# Tuning a minibinder against phytanoyl-CoA dioxygenase

A phenylalanine on one strand of phytanoyl-CoA dioxygenase is the landmark of this site, which also takes in the N-terminal strand and a helical patch. The structures and binding effects below all came from models, so experiments might tell a different story.

Target: MRDRYIIVDDFYNNPDELVQEALKGLNEADSPTGNYAGVMTTKYFLGEPLRELFQKLTMEPSLNSSTNANGRLRFTRANDTFKFHIHYDVDIKTKWAGVVYLSKHHPKTDGTCFWRHLRTGLEVAPNTVEGFNKYGWKDFHDLKAFLETEGLDESLWEKTFTVPYKYNRLVLFRPWMLHSPGPSFGNTLENSRIVQTLFFGN

Starting 77-residue binder: MFDFLLKNKKMYVYIIRDDYVYVYLIEFTFNPDKATLEIEPLPPKDKADVDFTDKNVKKVKLDKKPDKKIIRLDDDE

The binder's first strand paired with target Tyr5 to Asp9, and its loop from Asp51 to Lys55 lay along the strand carrying target Phe161. Each variant was made from, and compared with, the best design so far. Residues belong to the binder unless marked as the target's.

## 1. Tyr12→Thr and Leu73→Phe

This pair was predicted to be advantageous and was carried forward. Thr12 kept the backbone hydrogen bond to target Asp9, while Phe73 lost the leucine's packing against target Asp3 and Met59. Threonine generally suits strands, but the contacts did not explain the gain.

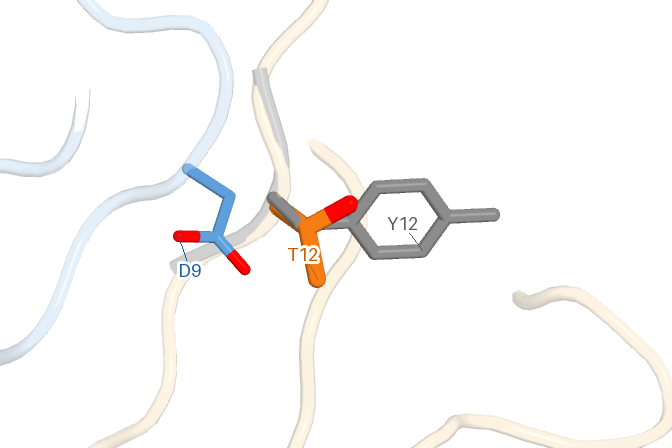
Tyr12→Thr beside target Asp9, with the old side chain gray, the new one orange and target residues blue. Dashes in these pictures mark polar contacts in a single prediction; the text goes by what most predictions agree on, which may be fewer bonds.

## 2. Lys7→Pro and Glu40→Lys

Predicted affinity was higher, and both mutations were kept. Lys7 had made a backbone hydrogen bond to target Asn13, whereas proline rested against target Leu50 and Leu53. Phe4 and Leu5 also found new partners in target Glu21 and Phe45, respectively. Position 40 made no lasting contact either way, and neither mutation was tested alone.

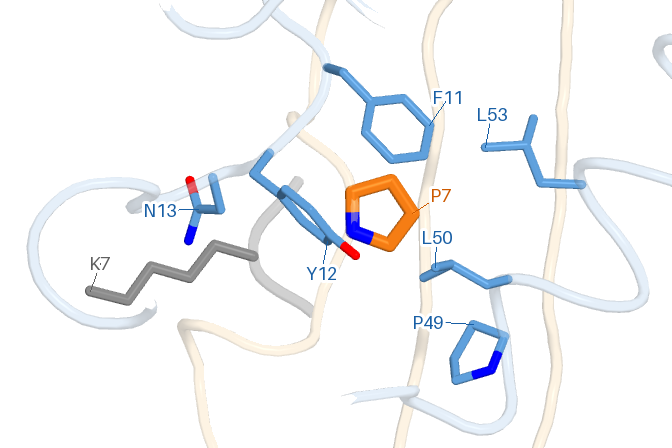
Lys7→Pro near target Asn13, Leu50 and Leu53, with the old binder overlaid on the new pose.

## 3. Thr12→Val and Ile26→Leu

These mutations were predicted to be tolerated but, like every neutral variant, were not kept. Valine preserved the backbone bond to target Asp9, suggesting that the threonine hydroxyl was dispensable. Leu26 gave up only a marginal contact with target Leu53 and Leu57.

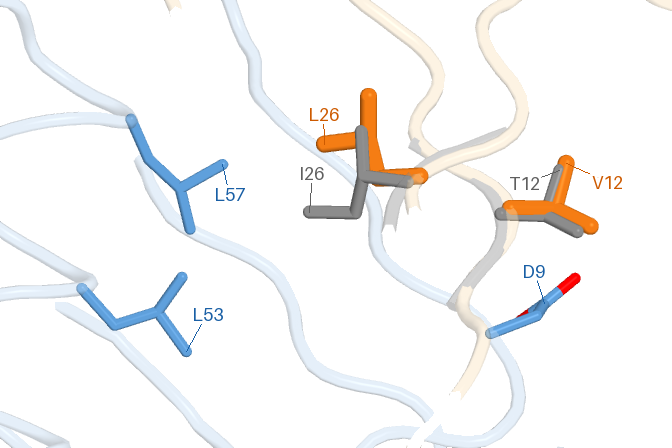
Thr12→Val and Ile26→Leu with target Asp9, Leu53 and Leu57.

## 4. Lys55→Arg and Lys69→Val

Predicted affinity was essentially unchanged. Arg55 maintained the salt bridge to target Glu158 and engaged target Thr160, but its positive charge came close to target Arg116, perhaps offsetting any benefit. Val69 lost a faint contact with target Met59.

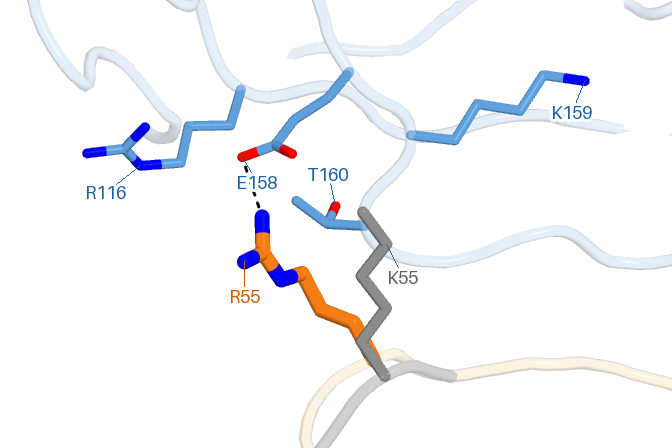
Lys55→Arg among target Arg116, Glu158 and Thr160.

## 5. Pro7→Ile and Met11→Glu

The model found this combination tolerated. Ile7 left the two target leucines and only grazed target Asn13. On the first strand, Glu11 kept methionine's contact with target Val8 but not those with target Phe11 and Leu53. New contacts from the N-terminal loop may have compensated.

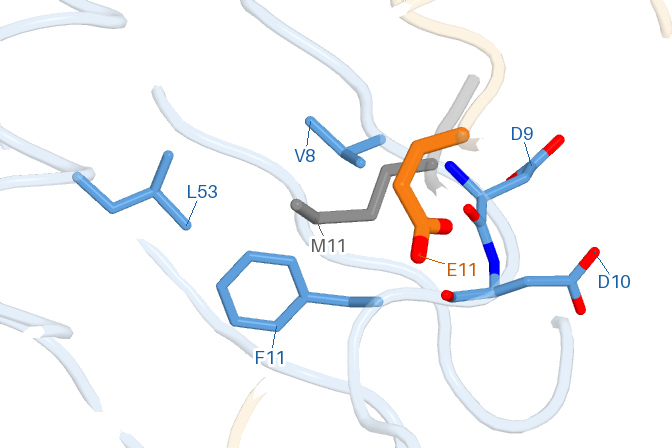
Met11→Glu near target Val8, Phe11 and Leu53.

## 6. Pro7→Ser, Leu37→Tyr and Lys68→Trp

Together these left predicted affinity about level. Ser7 traded proline's packing for a backbone hydrogen bond to target Asn13. On the third strand, Tyr37 still lay against target Pro49 and Glu52 and added hydrogen bonds involving backbone to target Glu52 and Lys56, so a larger residue evidently fitted. Trp68 hardly reached the target.

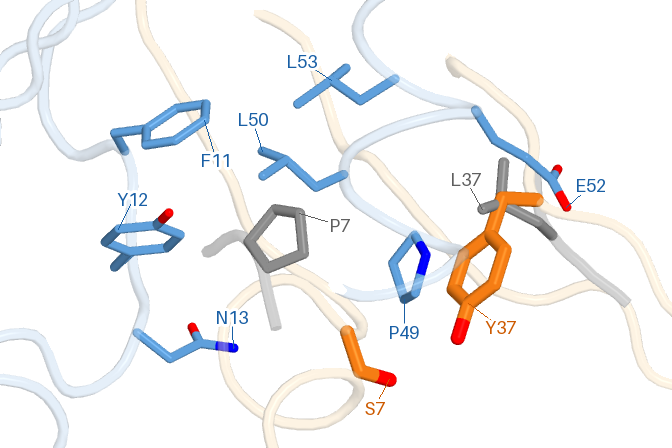
Leu37→Tyr and Pro7→Ser near target Asn13, Pro49 and Glu52.

## 7. Ile16→Ala, Ile26→Ser and Asp51→Asn

This variant was predicted to be severely damaging. Ala16 stayed paired with target Tyr5 but no longer reached target Ile7 or Phe161. Uncharged Asn51 lost both the salt bridge to target Arg169 and the contact with target Pro164. Ser26 lost little at the interface, though a polar residue might have weakened the binder's fold. The costs could not be separated.

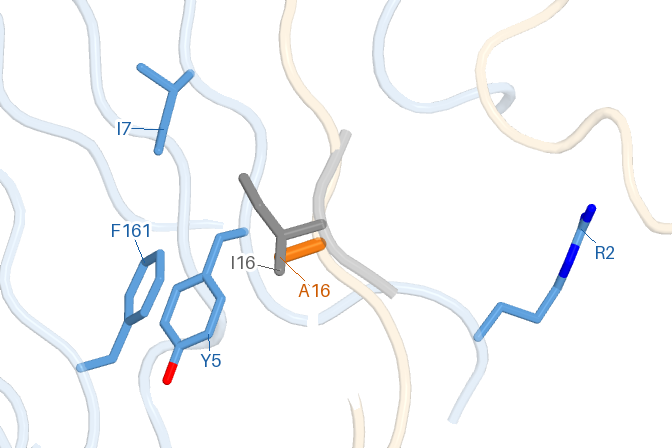
Ile16→Ala facing target Tyr5, Ile7 and Phe161.

## 8. Tyr14→Ile and Thr53→Val

Predicted affinity was much lower, and the binder shifted. Ile14 still met target Ile7 but lacked tyrosine's reach to target Asp9. Val53 lost the backbone hydrogen bond to target Thr162. Since valine can make that bond too, the loss probably reflected a displaced loop.

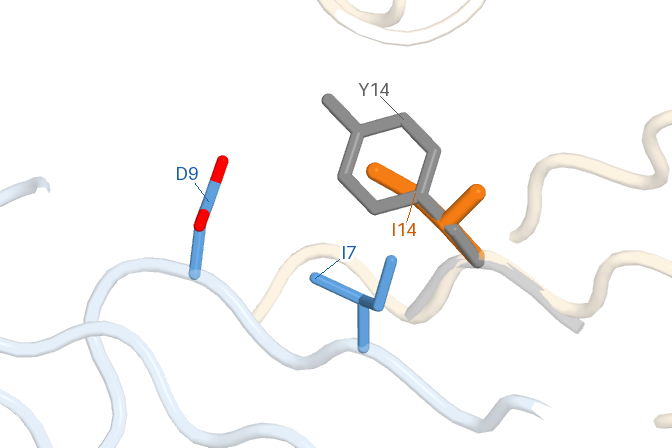
Tyr14→Ile beside target Ile7 and Asp9.

## 9. Pro7→Leu, Thr12→Tyr and Ile70→Lys

The three were predicted to be damaging. Leu7 touched target Phe11, Tyr12, Pro49 and Leu53, yet Met1, Leu6 and Phe28 all lost hold of target Pro49, so it may have gained at their expense. The restored Tyr12 kept the usual backbone bond, and Lys70 lost a weak contact with target Met59.

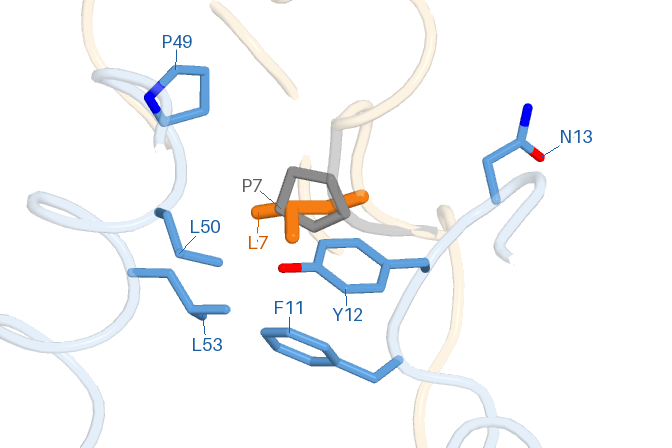
Pro7→Leu among target Phe11, Tyr12, Pro49 and Leu53.

## 10. Val13→Ile, Ile15→Thr and Ile16→Met

These first-strand mutations were predicted to be tolerated. Ile13 still covered target Val8 and Leu57, and Thr15 still touched target Ile6. Met16 retained only packing on target Tyr5, losing target Ile7 and Phe161. That suggested that the same lost packing was not the whole explanation for variant 7.

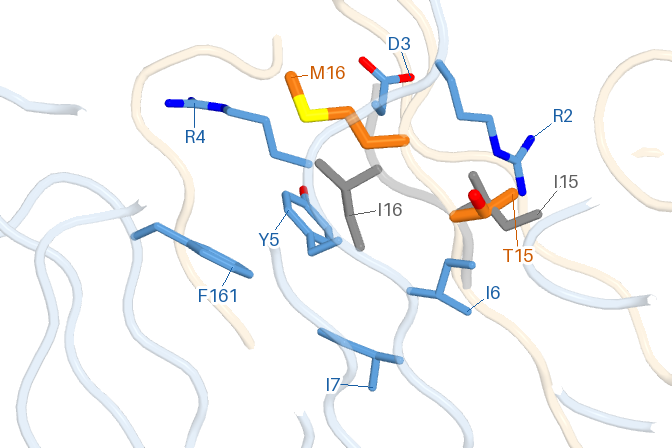
Ile16→Met and Ile15→Thr near target Tyr5, Ile6, Ile7 and Phe161.

## 11. Pro7→Ile, Arg17→Leu and Leu37→Glu

Predicted affinity fell sharply, with a change of pose. Ile7 behaved as in variant 5, where it was tolerated, which pointed to the other two mutations. Glu37 lost leucine's contacts with target Pro49 and Glu52, plausibly because one carboxylate repelled the other. Leu17 leaned on target Arg4, but could not form the salt bridge to target Asp3 that arginine had made in the starting design.

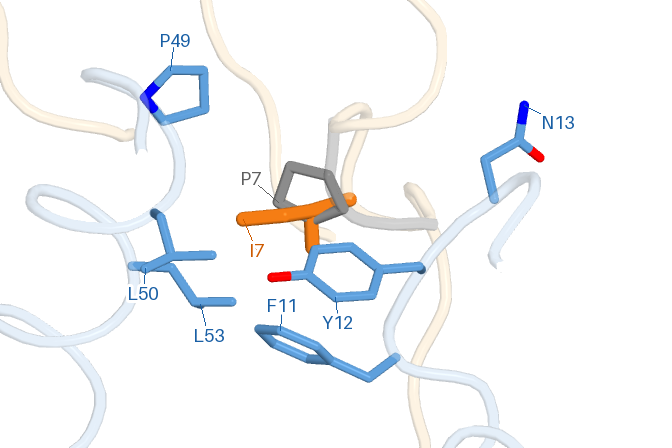
Pro7→Ile near target Asn13, Leu50 and Leu53.

## 12. Tyr14→Arg, Phe30→Leu and Lys68→Arg

This set was predicted to be damaging. Arg14 formed a salt bridge with target Asp9 but gave up tyrosine's packing there and on target Ile7, apparently a poor trade. Leu30 still touched target Pro49, while Arg68 ended up near the like charge of target Arg116. The pose moved, and Asp51 let go of target Pro164 and Arg169.

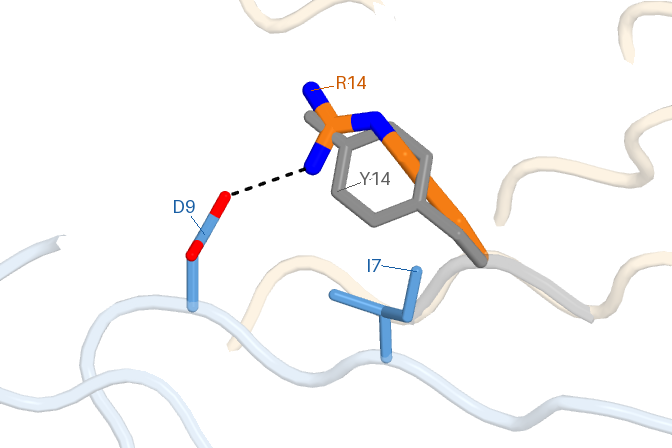
Tyr14→Arg next to target Ile7 and Asp9.

## 13. Thr12→Ser, Ile16→Leu and Asp51→Tyr

Here predicted affinity was far lower and the binder was displaced. Ser12 kept its backbone bond, and Leu16 held target Tyr5 and Phe161, though not target Ile7. Tyr51 lost both target Pro164 and Arg169. As in variant 7, removing the aspartate was the leading suspect, although position 16 changed both times.

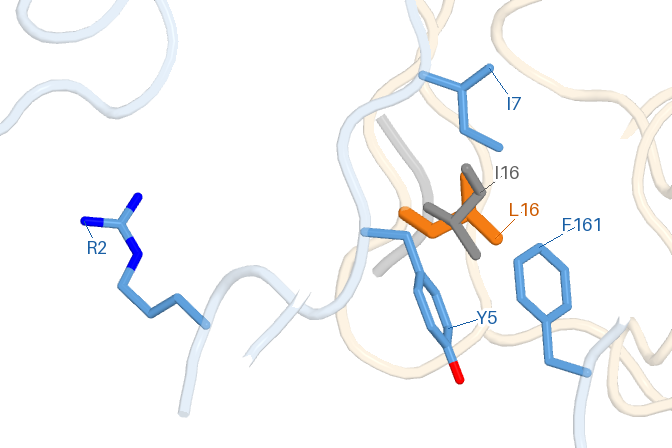
Ile16→Leu against target Tyr5, Ile7 and Phe161.

## 14. Pro7→Gly and Asp75→Gln

The predicted effect was neutral. Gly7 only brushed target Asn13, and Gln75 lost a salt bridge to target Lys56. Neither proline's packing nor that ion pair in the tail seemed essential.

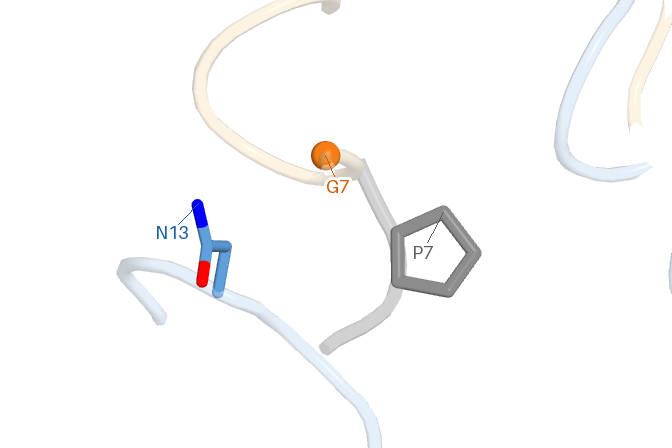
Pro7→Gly near target Asn13, with the old binder overlaid on the new pose.

## 15. Tyr14→Lys, Arg17→Gly and Phe30→His

This combination was predicted to be very damaging. Lys14 kept only its backbone bond to target Ile7, and the more polar His30 left target Pro49. Gly17 had little contact and may have loosened the strand. As with the other replacements of Tyr14, the pose shifted and Asp51 lost target Pro164.

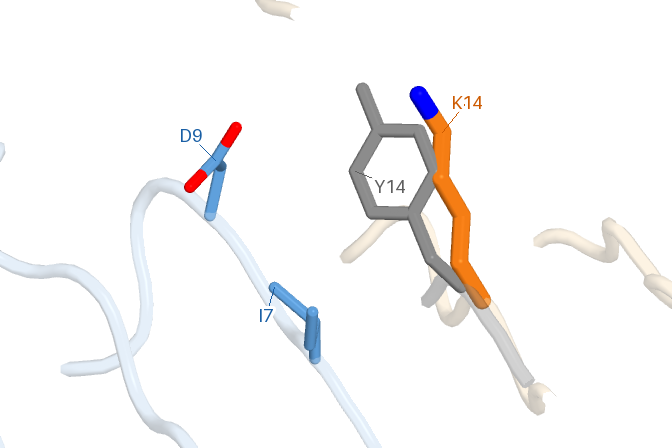
Tyr14→Lys alongside target Ile7 and Asp9.

## 16. Pro7→Asn, Phe52→Val and Asp54→Glu

Predicted affinity dropped steeply, and the binder moved. Phe52 had bridged target Ile7 and Phe161, but the smaller valine reached only the isoleucine. Glu54 also lost contact with target Phe161. Asn7 bonded to target Asn13 much as the tolerated serine had, so the loss around the target phenylalanine was the likelier cause.

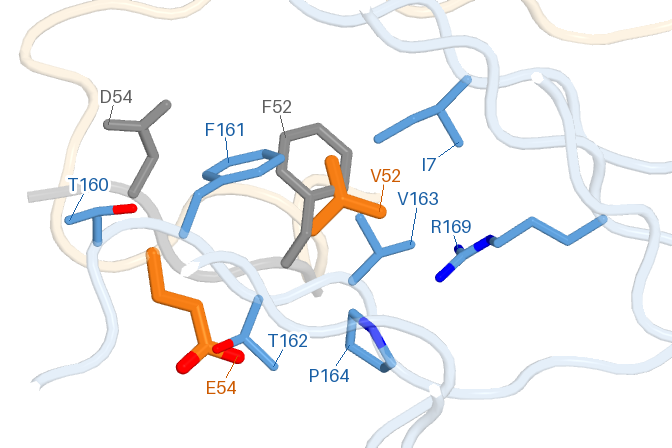
Phe52→Val and Asp54→Glu near target Ile7, Phe161 and Val163.

## 17. Lys9→Asn, Lys10→Arg and Phe30→Tyr

These were predicted to be advantageous, and all three were carried forward. On the second strand, Tyr30 kept a ring against target Pro49 and added a hydrogen bond to target Glu48. Position 9 had no lasting contact before or after, and position 10 still only skimmed target Asp10. The new hydroxyl was a plausible source of the gain, though it was not isolated.

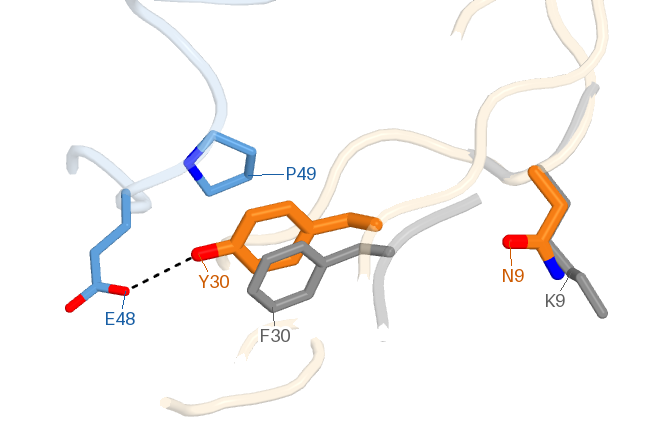
Phe30→Tyr and Lys9→Asn, with target Glu48 and Pro49.

## 18. Asp3→Ala and Phe52→Tyr

Predicted affinity was much lower, and the pose changed. Ala3 lost a hydrogen bond to target Asn13. Tyr52 lost all of phenylalanine's packing on target Ile7, Phe161 and Val163, perhaps because this hydrophobic patch offered neither room nor a partner for a hydroxyl.

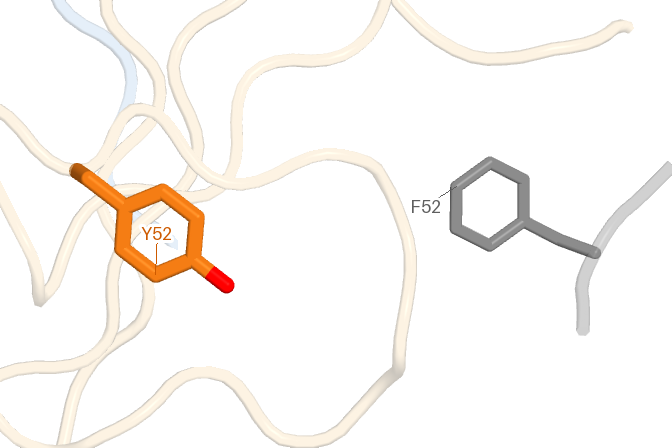
Phe52→Tyr, with the old binder overlaid on the new pose and no target residue close enough to draw.

## What the predictions favored

Variant 17 was the best overall, with a confidently modelled interface and much higher predicted affinity than the start. It carried Lys7→Pro, Lys9→Asn, Lys10→Arg, Tyr12→Thr, Phe30→Tyr, Glu40→Lys and Leu73→Phe.

Final binder: MFDFLLPNNRMTVYIIRDDYVYVYLIEFTYNPDKATLEIKPLPPKDKADVDFTDKNVKKVKLDKKPDKKIIRFDDDE

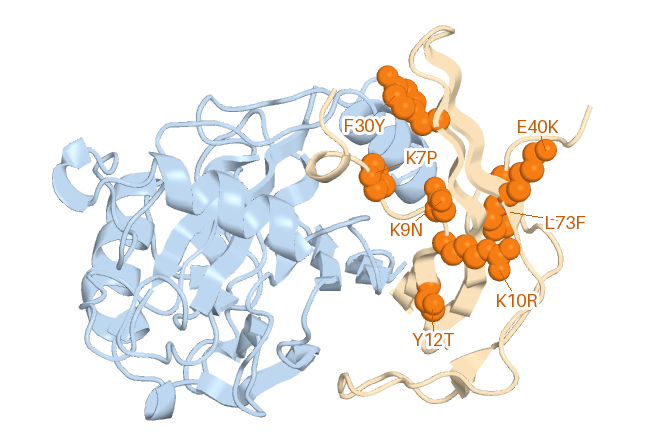
The final complex, with the target pale blue, the binder pale orange and side chains that differ from the start as orange spheres.

Every variant combined mutations, so preferences at single positions remain inferences. The predictions favored a paired strand with Tyr14 across target Ile7 and Asp9, Phe52 on target Ile7, Phe161 and Val163, and an acidic Asp51 facing target Arg169. Every variant that replaced one of those three fared worse.

At the helical patch, they favored Tyr30 to cover target Pro49 and reach target Glu48, with leucine or tyrosine at 37. Proline or threonine served well at 7 and 12, respectively, but both positions accepted alternatives. Lysine or arginine at 55 suited target Glu158, and isoleucine or methionine at 16 suited target Tyr5.

The predictions argued against a smaller or hydroxyl-bearing side chain at 52, removing the charge at 51, trading the ring at 14 for an aliphatic or basic residue, and placing an acid at 37 beside target Glu52.